Side-chain substitutions in a minibinder against a rhodanese domain-containing protein

A tyrosine in a loop of the target, a rhodanese domain-containing protein, offered a binder two kinds of contact: a surface to pack against and a backbone open to hydrogen bonds. Around it lay a nonpolar patch and several acidic side chains. The binder was a 63-residue minibinder with three helices. All structures and effects on binding described here were computed predictions, not laboratory measurements.

Target sequence: MQTQPLEKGVEITSSLTVEALEDVKAKGFKTVICNCKAGESDEFPDEAAYRQKAEAIGLHWVHIPVAPGDYRPADVEAFAQAMQQLPRPILAFCRSGKRATHLWAYAKRHTEQCDLAVLFSAAKAAGFDLEEHREGLENQPNE

Starting binder sequence: QIPISQMNLSQRLLLFNLVIFLLDGGRPEDAAARFKGYSEADIEAILRIAQREARRRARRRAQ

Folding the sequences together gives this model.
């Protein structure tokens, strides 16, 4: 399993199996955030087996299902709350890591007014270009 | 029109969602049905901005 850091204590990865949660725990992660929707692929029919496995091995499990291109305020807020209230290190995933990266960027911007250059640089280092999100990420007062 | 700098989080996410929807071939008249749960007033106000942004991005892709 390979992960990419977005910031200290928050990393992303692509598709995880239920079995891979053992490796996630062994690598020292404390919290897992899943952004897959039930049934979006044969590999992710639903989250129940993941949640049960995570609980059994002592990982905090958060399911924030998001369709690509359909981000909602509740999803951003849930992601932000998980980062603020649950133990780090946090591993977030979806099929490619893109949705997790987008939610992270919006959460950091919305709740911490994180500088755009920092967000763009971190996402790019993790393999994602946030340019299509630039207008949605910009803040009025600091510009 | 609502300036982007004055949009709240819901409106900013809606702007992104609508731009991508349009770039993927979505029709403006289908936006309200596609994005149920957002305010219809917000959809109407932001859709024109999203259409302009989608056209701008389509022109950049063609260059």
């Amino acid at each position: 399993m390979q992960t990419q850091p977005l910031e200290k204590g928050v990393e992303i990865t692509s598709s995880l199996t239920v079995e891979a949660l053992e490796d996630v725990k062994a690598k020292g992660f404390k919290t897992v955030i899943c952004n897959c929707k039930a049934g979006e692929s044969d590999e992710f029919p639903d989250e129940a087996a993941y949640r049960q496995k995570a609980e059994a091995i002592g990982l905090h499990w958060v399911h924030i299902p998001v369709a690509p291109g359909d981000y909602r305020p509740a999803d951003v807020e849930a992601f932000a709350q998980a980062m603020q209230q649950l133990p780090r290190p946090i591993l977030a995933f979806c099929r490619s890591g893109k949705r997790a990266t987008h939610l992270w960027a919006y959460a950091k911007r919305h709740t911490e007014q994180c500088d755009l250059a920092v967000l763009f640089s971190a996402a790019k280092a993790a393999g994602f270009d946030l340019e299509e999100h630039r207008e949605g990420l910009e803040n009025q007062p600091n510009e | 029109q609502i300036p982007i700098s004055q949009m709240n989080l819901s409106q900013r996410l809606l702007l992104f969602n609508l731009v991508i929807f349009l770039l993927d071939g979505g029709r403006p008249e289908d936006a309200a049905a596609r994005f149920k749960g957002y305010s219809e007033a917000d959809i109407e106000a932001i859709l024109r901005i999203a259409q302009r942004e989608a056209r701008r991005r389509a022109r950049r892709r063609a260059q």

That tyrosine was target Tyr71. In the starting complex, binder helix 1 laid Leu9, Leu13 and Phe16 across it and its surroundings, including target Pro73, Val76 and Tyr106. Helix 2 and the following loop met target Asp70 and Arg72, while helix 3 faced target Glu132 and Glu135. Each variant was made from, and compared with, the best design up to that point, called the parent.

Relative to the parent, Arg34→Tyr/Lys36→Gln was predicted to make the interaction far weaker. Binder Arg34, in helix 2, had formed a salt bridge with target Asp70, and the backbone of binder Lys36, in the next loop, had hydrogen-bonded to target Arg72. The variant could not be placed reliably on the target. Loss of the salt bridge was a plausible cause, since glutamine keeps the same backbone groups, but the pair did not separate the two effects.

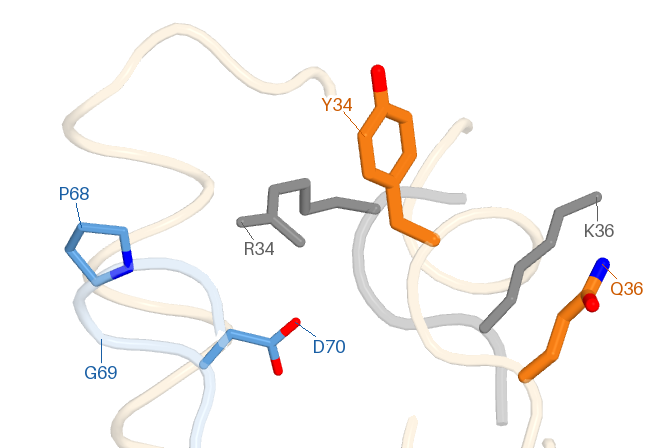
Arg34→Tyr/Lys36→Gln near target Pro68, Gly69 and Asp70, with old side chains in gray, new ones in orange and target residues in blue. Only one of the repeated predictions is pictured each time, with dashes for its possible hydrogen bonds; a bond that most other predictions lack is treated as absent in the text.

With Ser10→Thr, predicted binding weakened. Binder Ser10, in helix 1, had only grazed target Pro73, and with threonine the binding arrangement became uncertain. The added methyl group may have lacked room, although so light a contact explained little.

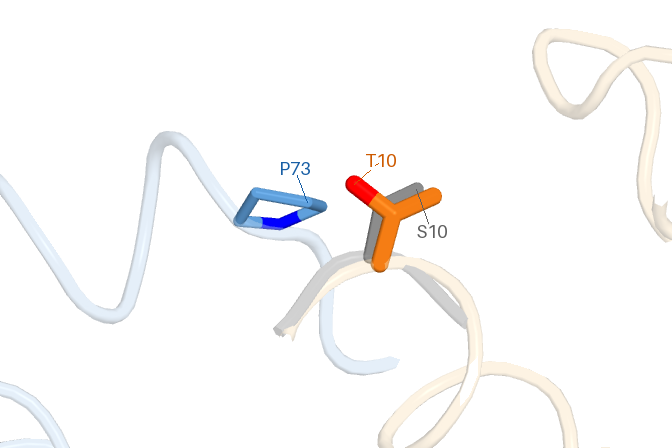
Ser10→Thr beside target Pro73.

In the prediction, Glu53→Ser rendered the binder stickier toward the target. Binder Glu53, in helix 3, had held its negative charge close to target Glu135, whereas serine hydrogen-bonded to that residue. Exchanging repulsion for a hydrogen bond probably accounted for the gain. Binder Arg57 also moved its hydrogen bond from the backbone of target Glu132 to that of Glu131, where it added a salt bridge, and binder Ile20 came against target Glu132. This variant became the parent.

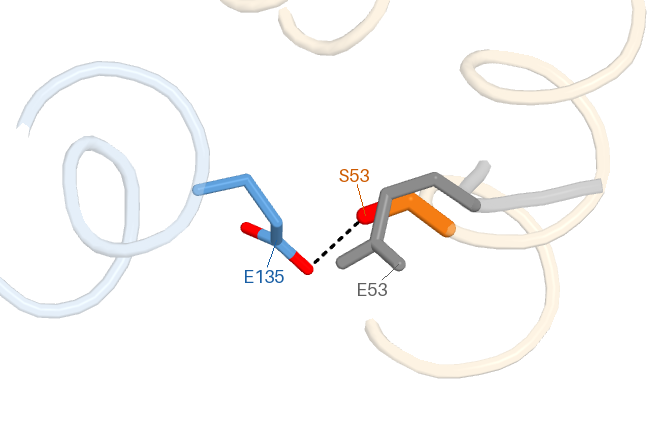
Glu53→Ser beside target Glu135.

Leu13→Phe amounted to a large loss for modelled binding. Binder Leu13 had sat at the centre of the helix 1 face, touching target Tyr71, Arg72, Pro73, Val76 and Tyr106. No dependable complex emerged with phenylalanine. Both side chains are hydrophobic, so the likely trouble was the fit of a larger, rigid ring in an enclosed space.

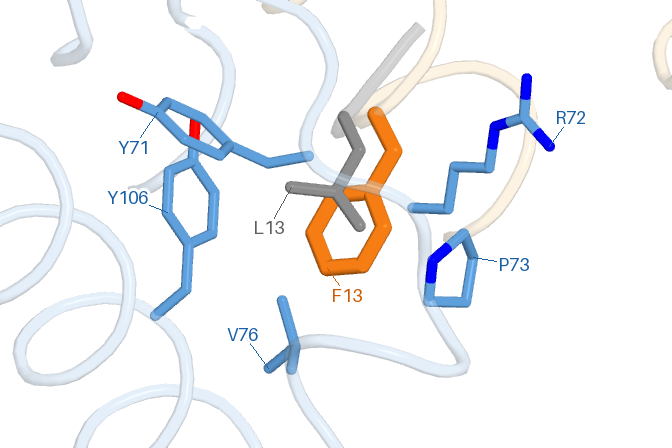
Leu13→Phe among target Tyr71, Arg72, Pro73, Val76 and Tyr106.

For Phe16→Arg, the predicted outcome was a loss of affinity. Binder Phe16, in helix 1, had rested against target Tyr71, Glu132 and His133. Arginine still touched Tyr71 and His133, and it added a salt bridge to Glu132 and a hydrogen bond to His133. These contacts alone did not explain the loss. Perhaps stripping water from a charged group among aromatic rings cost more than the new bonds returned.

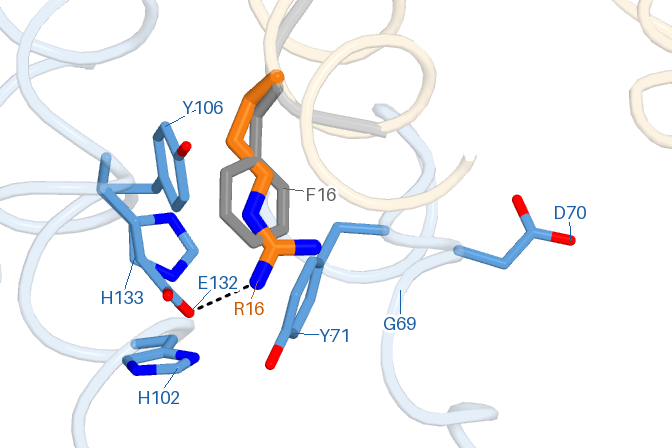
Phe16→Arg with nearby target residues, including Tyr71, His102, Tyr106, Glu132 and His133.

The binder with Ser10→Tyr was predicted to be a far weaker hit than the parent. Serine's light touch on target Pro73 gave way to a complex too uncertain to interpret. Together with the threonine result, this suggested that a residue making little contact can still have little room to grow.

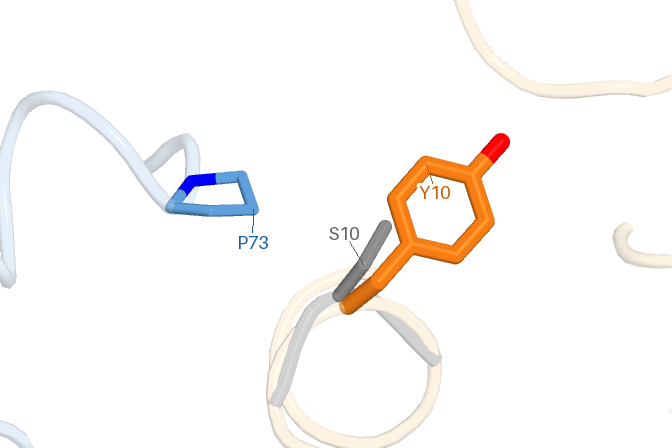
Ser10→Tyr beside target Pro73.

Compared with the parent, Leu15→Phe made the computed interaction weaker. Both side chains at this helix 1 position lay against target Glu135, and the differences appeared in helix 3. Binder Arg57 lost its salt bridge to target Glu131, and its hydrogen bond returned to the backbone of target Glu132. Binder Arg61 also lost a salt bridge to Glu132. The larger ring may therefore have acted indirectly, by disturbing neighbouring charge pairs.

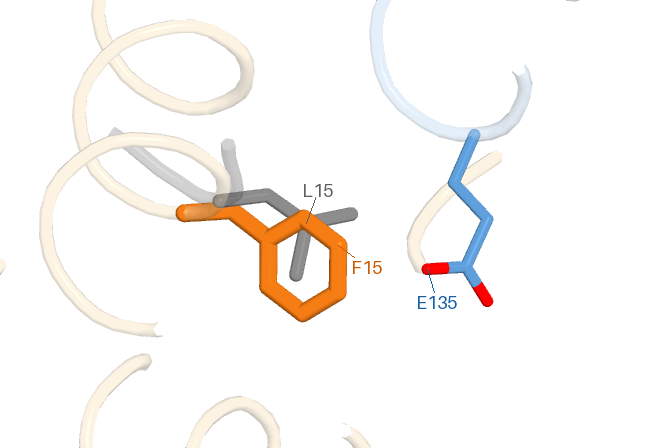
Leu15→Phe beside target Glu135.

With Leu13→Trp, modelled binding weakened sharply. Leucine had nestled among target Tyr71, Pro73, Tyr106 and their neighbours, but the tryptophan variant found no convincing position on the target. As with phenylalanine, an aromatic side chain seemed too bulky for this space.

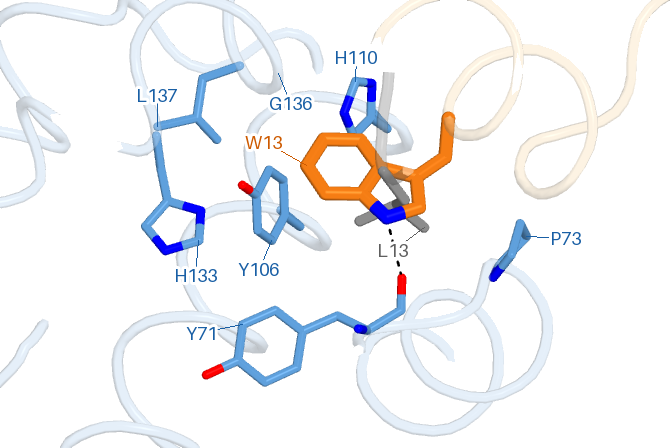
Leu13→Trp with nearby target residues, including Tyr71, Pro73, Tyr106, His110 and His133.

Arg34→Phe was predicted to leave the binder far less sticky toward the target. Phenylalanine could not replace arginine's salt bridge to target Asp70, and the binder's placement became unreliable. Here position 34 changed alone, which supported the inference that this acidic spot favored a positive partner over an aromatic ring.

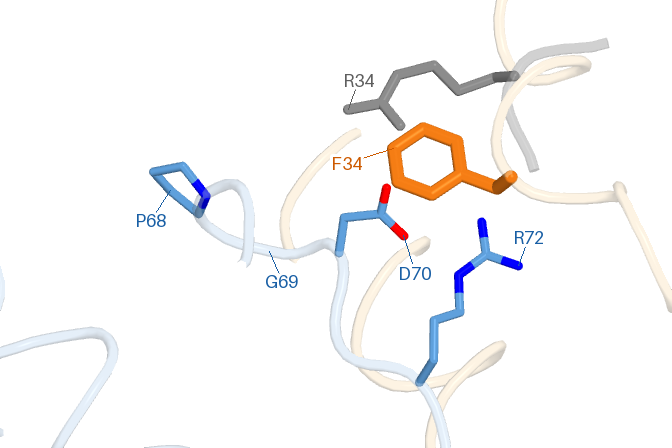
Arg34→Phe near target Pro68, Gly69, Asp70 and Arg72.

Leu9→His came out as a heavy loss for predicted binding. Binder Leu9, early in helix 1, had covered target Pro73, Val76 and His110, and no trustworthy contacts could be read for histidine. A polar, flat ring was probably a poor match for the hydrocarbon surfaces of proline and valine.

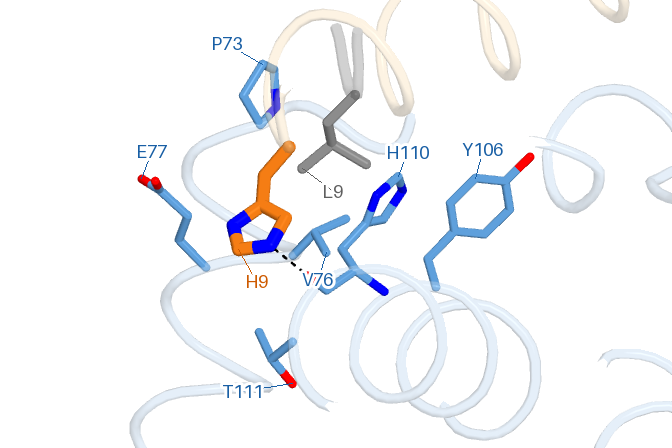
Leu9→His with nearby target residues, including Pro73, Val76, Glu77 and His110.

For Leu9→Tyr/Lys36→Glu, the computed result was a large drop in affinity. The substitutions replaced the leucine on target Pro73, Val76 and His110 and put an acid at the loop position whose backbone had bonded to target Arg72. The complex was left poorly defined. Another polar ring at position 9, a reversed charge at position 36, or both could have been responsible.

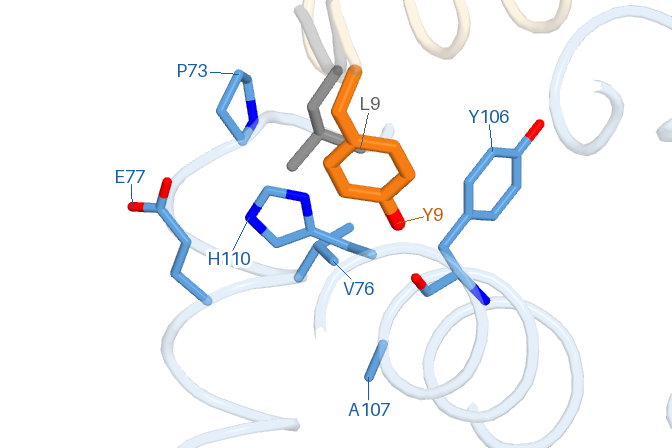
Leu9→Tyr, with the variant laid onto the parent's pose, near target Pro73, Val76, Tyr106 and His110.

The binder carrying Met7→His/Ser10→Leu was a much weaker predicted hit than the parent. Binder Met7, in a loop, had made no lasting target contact, and Ser10 had just brushed target Pro73. The variant had no clear binding arrangement. Crowding at position 10 would fit the threonine and tyrosine results, though a contribution from His7 could not be excluded.

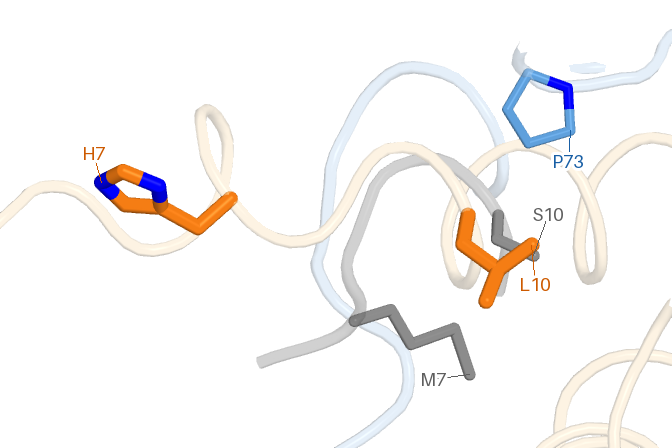
Met7→His/Ser10→Leu with target Pro73.

Relative to the parent, Tyr38→Phe made the predicted interaction stronger. Binder Tyr38, in the loop after helix 2, had hydrogen-bonded to the backbone of target Tyr71 and leaned on Arg72 and Pro73. Phenylalanine, lacking the hydroxyl, kept only the Arg72 contact. Elsewhere, binder Ile4 gained packing against target Asn139, as did binder Ile20 against target Gly69. The local losses did not explain the improvement, but removing the hydroxyl may have let the binder settle differently. Phe38 was carried forward with Ser53.

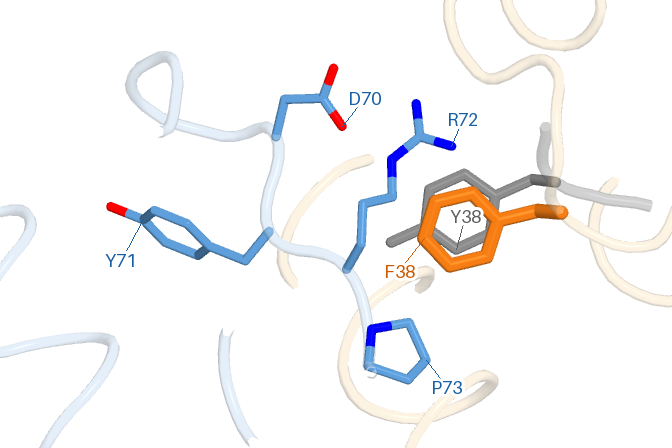
Tyr38→Phe near target Asp70, Tyr71, Arg72 and Pro73.

With Ile20→Ser, computed binding improved. Binder Ile20, in helix 1, had pressed on target Gly69, whereas serine only skimmed Gly69 and His133. Binder Ile4 lost its packing against target Asn139. Binder Arg34 stopped packing against target Asp70 but also no longer lay near the like charge of target Arg72. Relief of that repulsion, or a small polar residue beside the target loop, might have helped, though the contacts gave no firm explanation. Ser20 joined the parent.

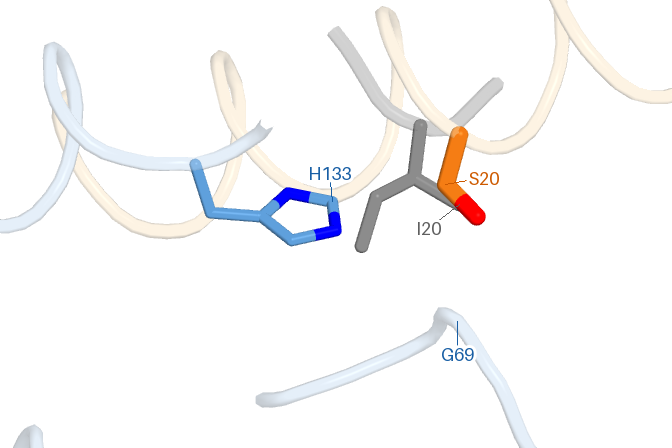
Ile20→Ser near target Gly69 and His133.

Arg12→Thr/Phe16→Arg rendered the binder much less sticky in the prediction. In the parent's helix 1, Arg12 had lain against target Gly136, and Phe16 against target Tyr71, His102, Tyr106 and His133. The variant's contacts could not be assigned with confidence. Arginine at position 16 had already been unfavorable in an earlier parent, and shortening residue 12 may have added to the cost, but that substitution was never tested alone.

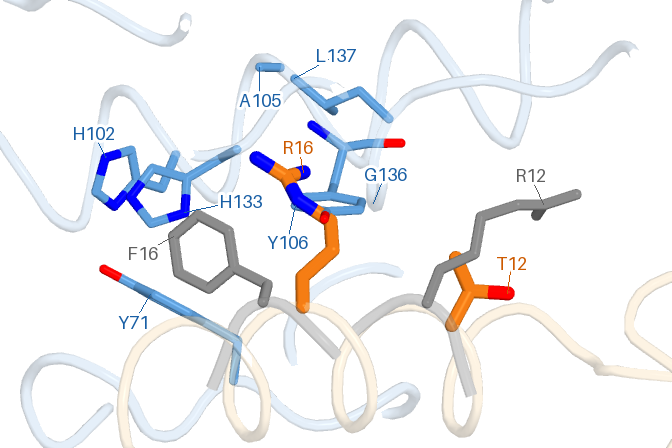
Arg12→Thr/Phe16→Arg, with the variant laid onto the parent's pose, near target Tyr71, His102, Tyr106, His133 and Gly136.

Phe16→Gly/Arg57→Val counted as a gain for modelled binding. Glycine gave up phenylalanine's packing among the target's aromatic rings and made only glancing contact with target Tyr106, Glu132 and His133. In helix 3, binder Arg57 had touched target Glu132 and formed a salt bridge with Glu135, whereas valine rested on target Glu131. Binder Val19 now packed against target Glu132, binder Ser20 hydrogen-bonded to it, and binder Ile4 regained target Asn139. Removing bulk may have let helix 1 approach Glu132, although neither substitution could be credited separately. Both were carried forward.

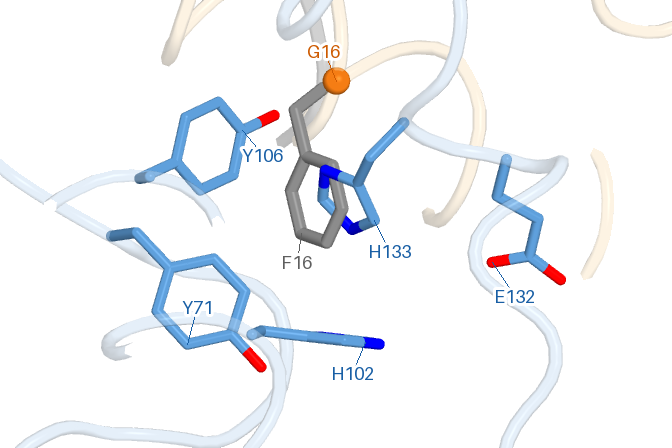
Phe16→Gly among target Tyr71, His102, Tyr106, Glu132 and His133.

For Ala58→Arg, the predicted outcome was essentially no change in affinity. Neither side chain at this helix 3 position kept contact with the target, and binder Arg61 lost its packing against target Glu132. An extra positive charge apparently offered little without a partner in reach, and the parent was retained.

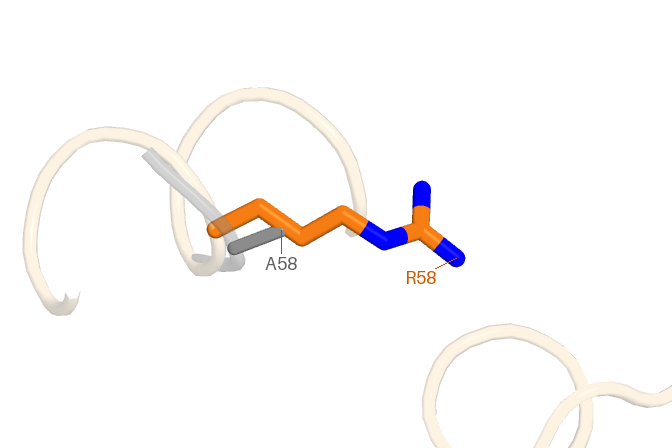
Ala58→Arg, with no target residue close enough to be drawn.

The best design overall carried Phe16→Gly/Ile20→Ser/Tyr38→Phe/Glu53→Ser/Arg57→Val. It was predicted to bind far better than the starting design, and its interface was modelled with confidence.

Final binder sequence: QIPISQMNLSQRLLLGNLVSFLLDGGRPEDAAARFKGFSEADIEAILRIAQRSARRVARRRAQ

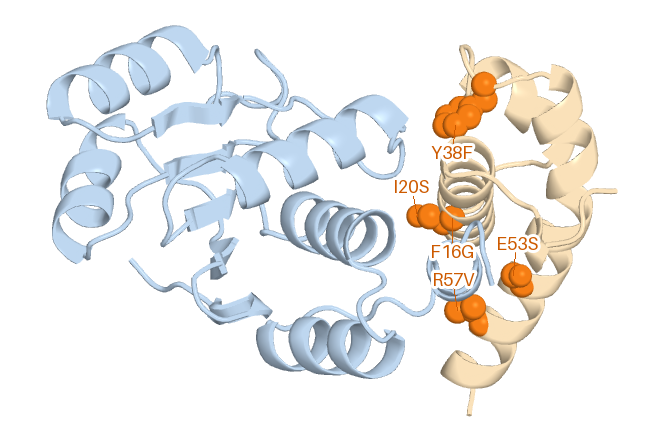
The whole final complex, with the target in pale blue, the binder in pale orange and the side chains that differ from the start as orange spheres.

Against this target, the predictions favored leucines at binder positions 9 and 13, covering the patch around target Pro73 and Val76, with a small serine beside them at position 10. They also favored arginine at position 34, paired with target Asp70. Hydrogen bonds from binder Asn17 to the backbone of target Tyr71, and from the backbone of binder Lys36 to target Arg72, were present in both the starting and final complexes. Binder Arg12 ended up bonded to target His110 and the backbones of Gly136 and Asn139, though none of these three binder residues was varied alone.

Facing the target's acidic stretch from Asp129 to Glu135, the predictions preferred serine to glutamate at binder position 53, while binder Arg56, Arg60 and Arg61 supplied salt bridges. They also favored phenylalanine at position 38, serine at 20, and glycine at 16 together with valine at 57. They argued against rings at positions 9, 13, 15 and 34, larger side chains at 10, arginine at 16, and a negative charge next to target Glu135.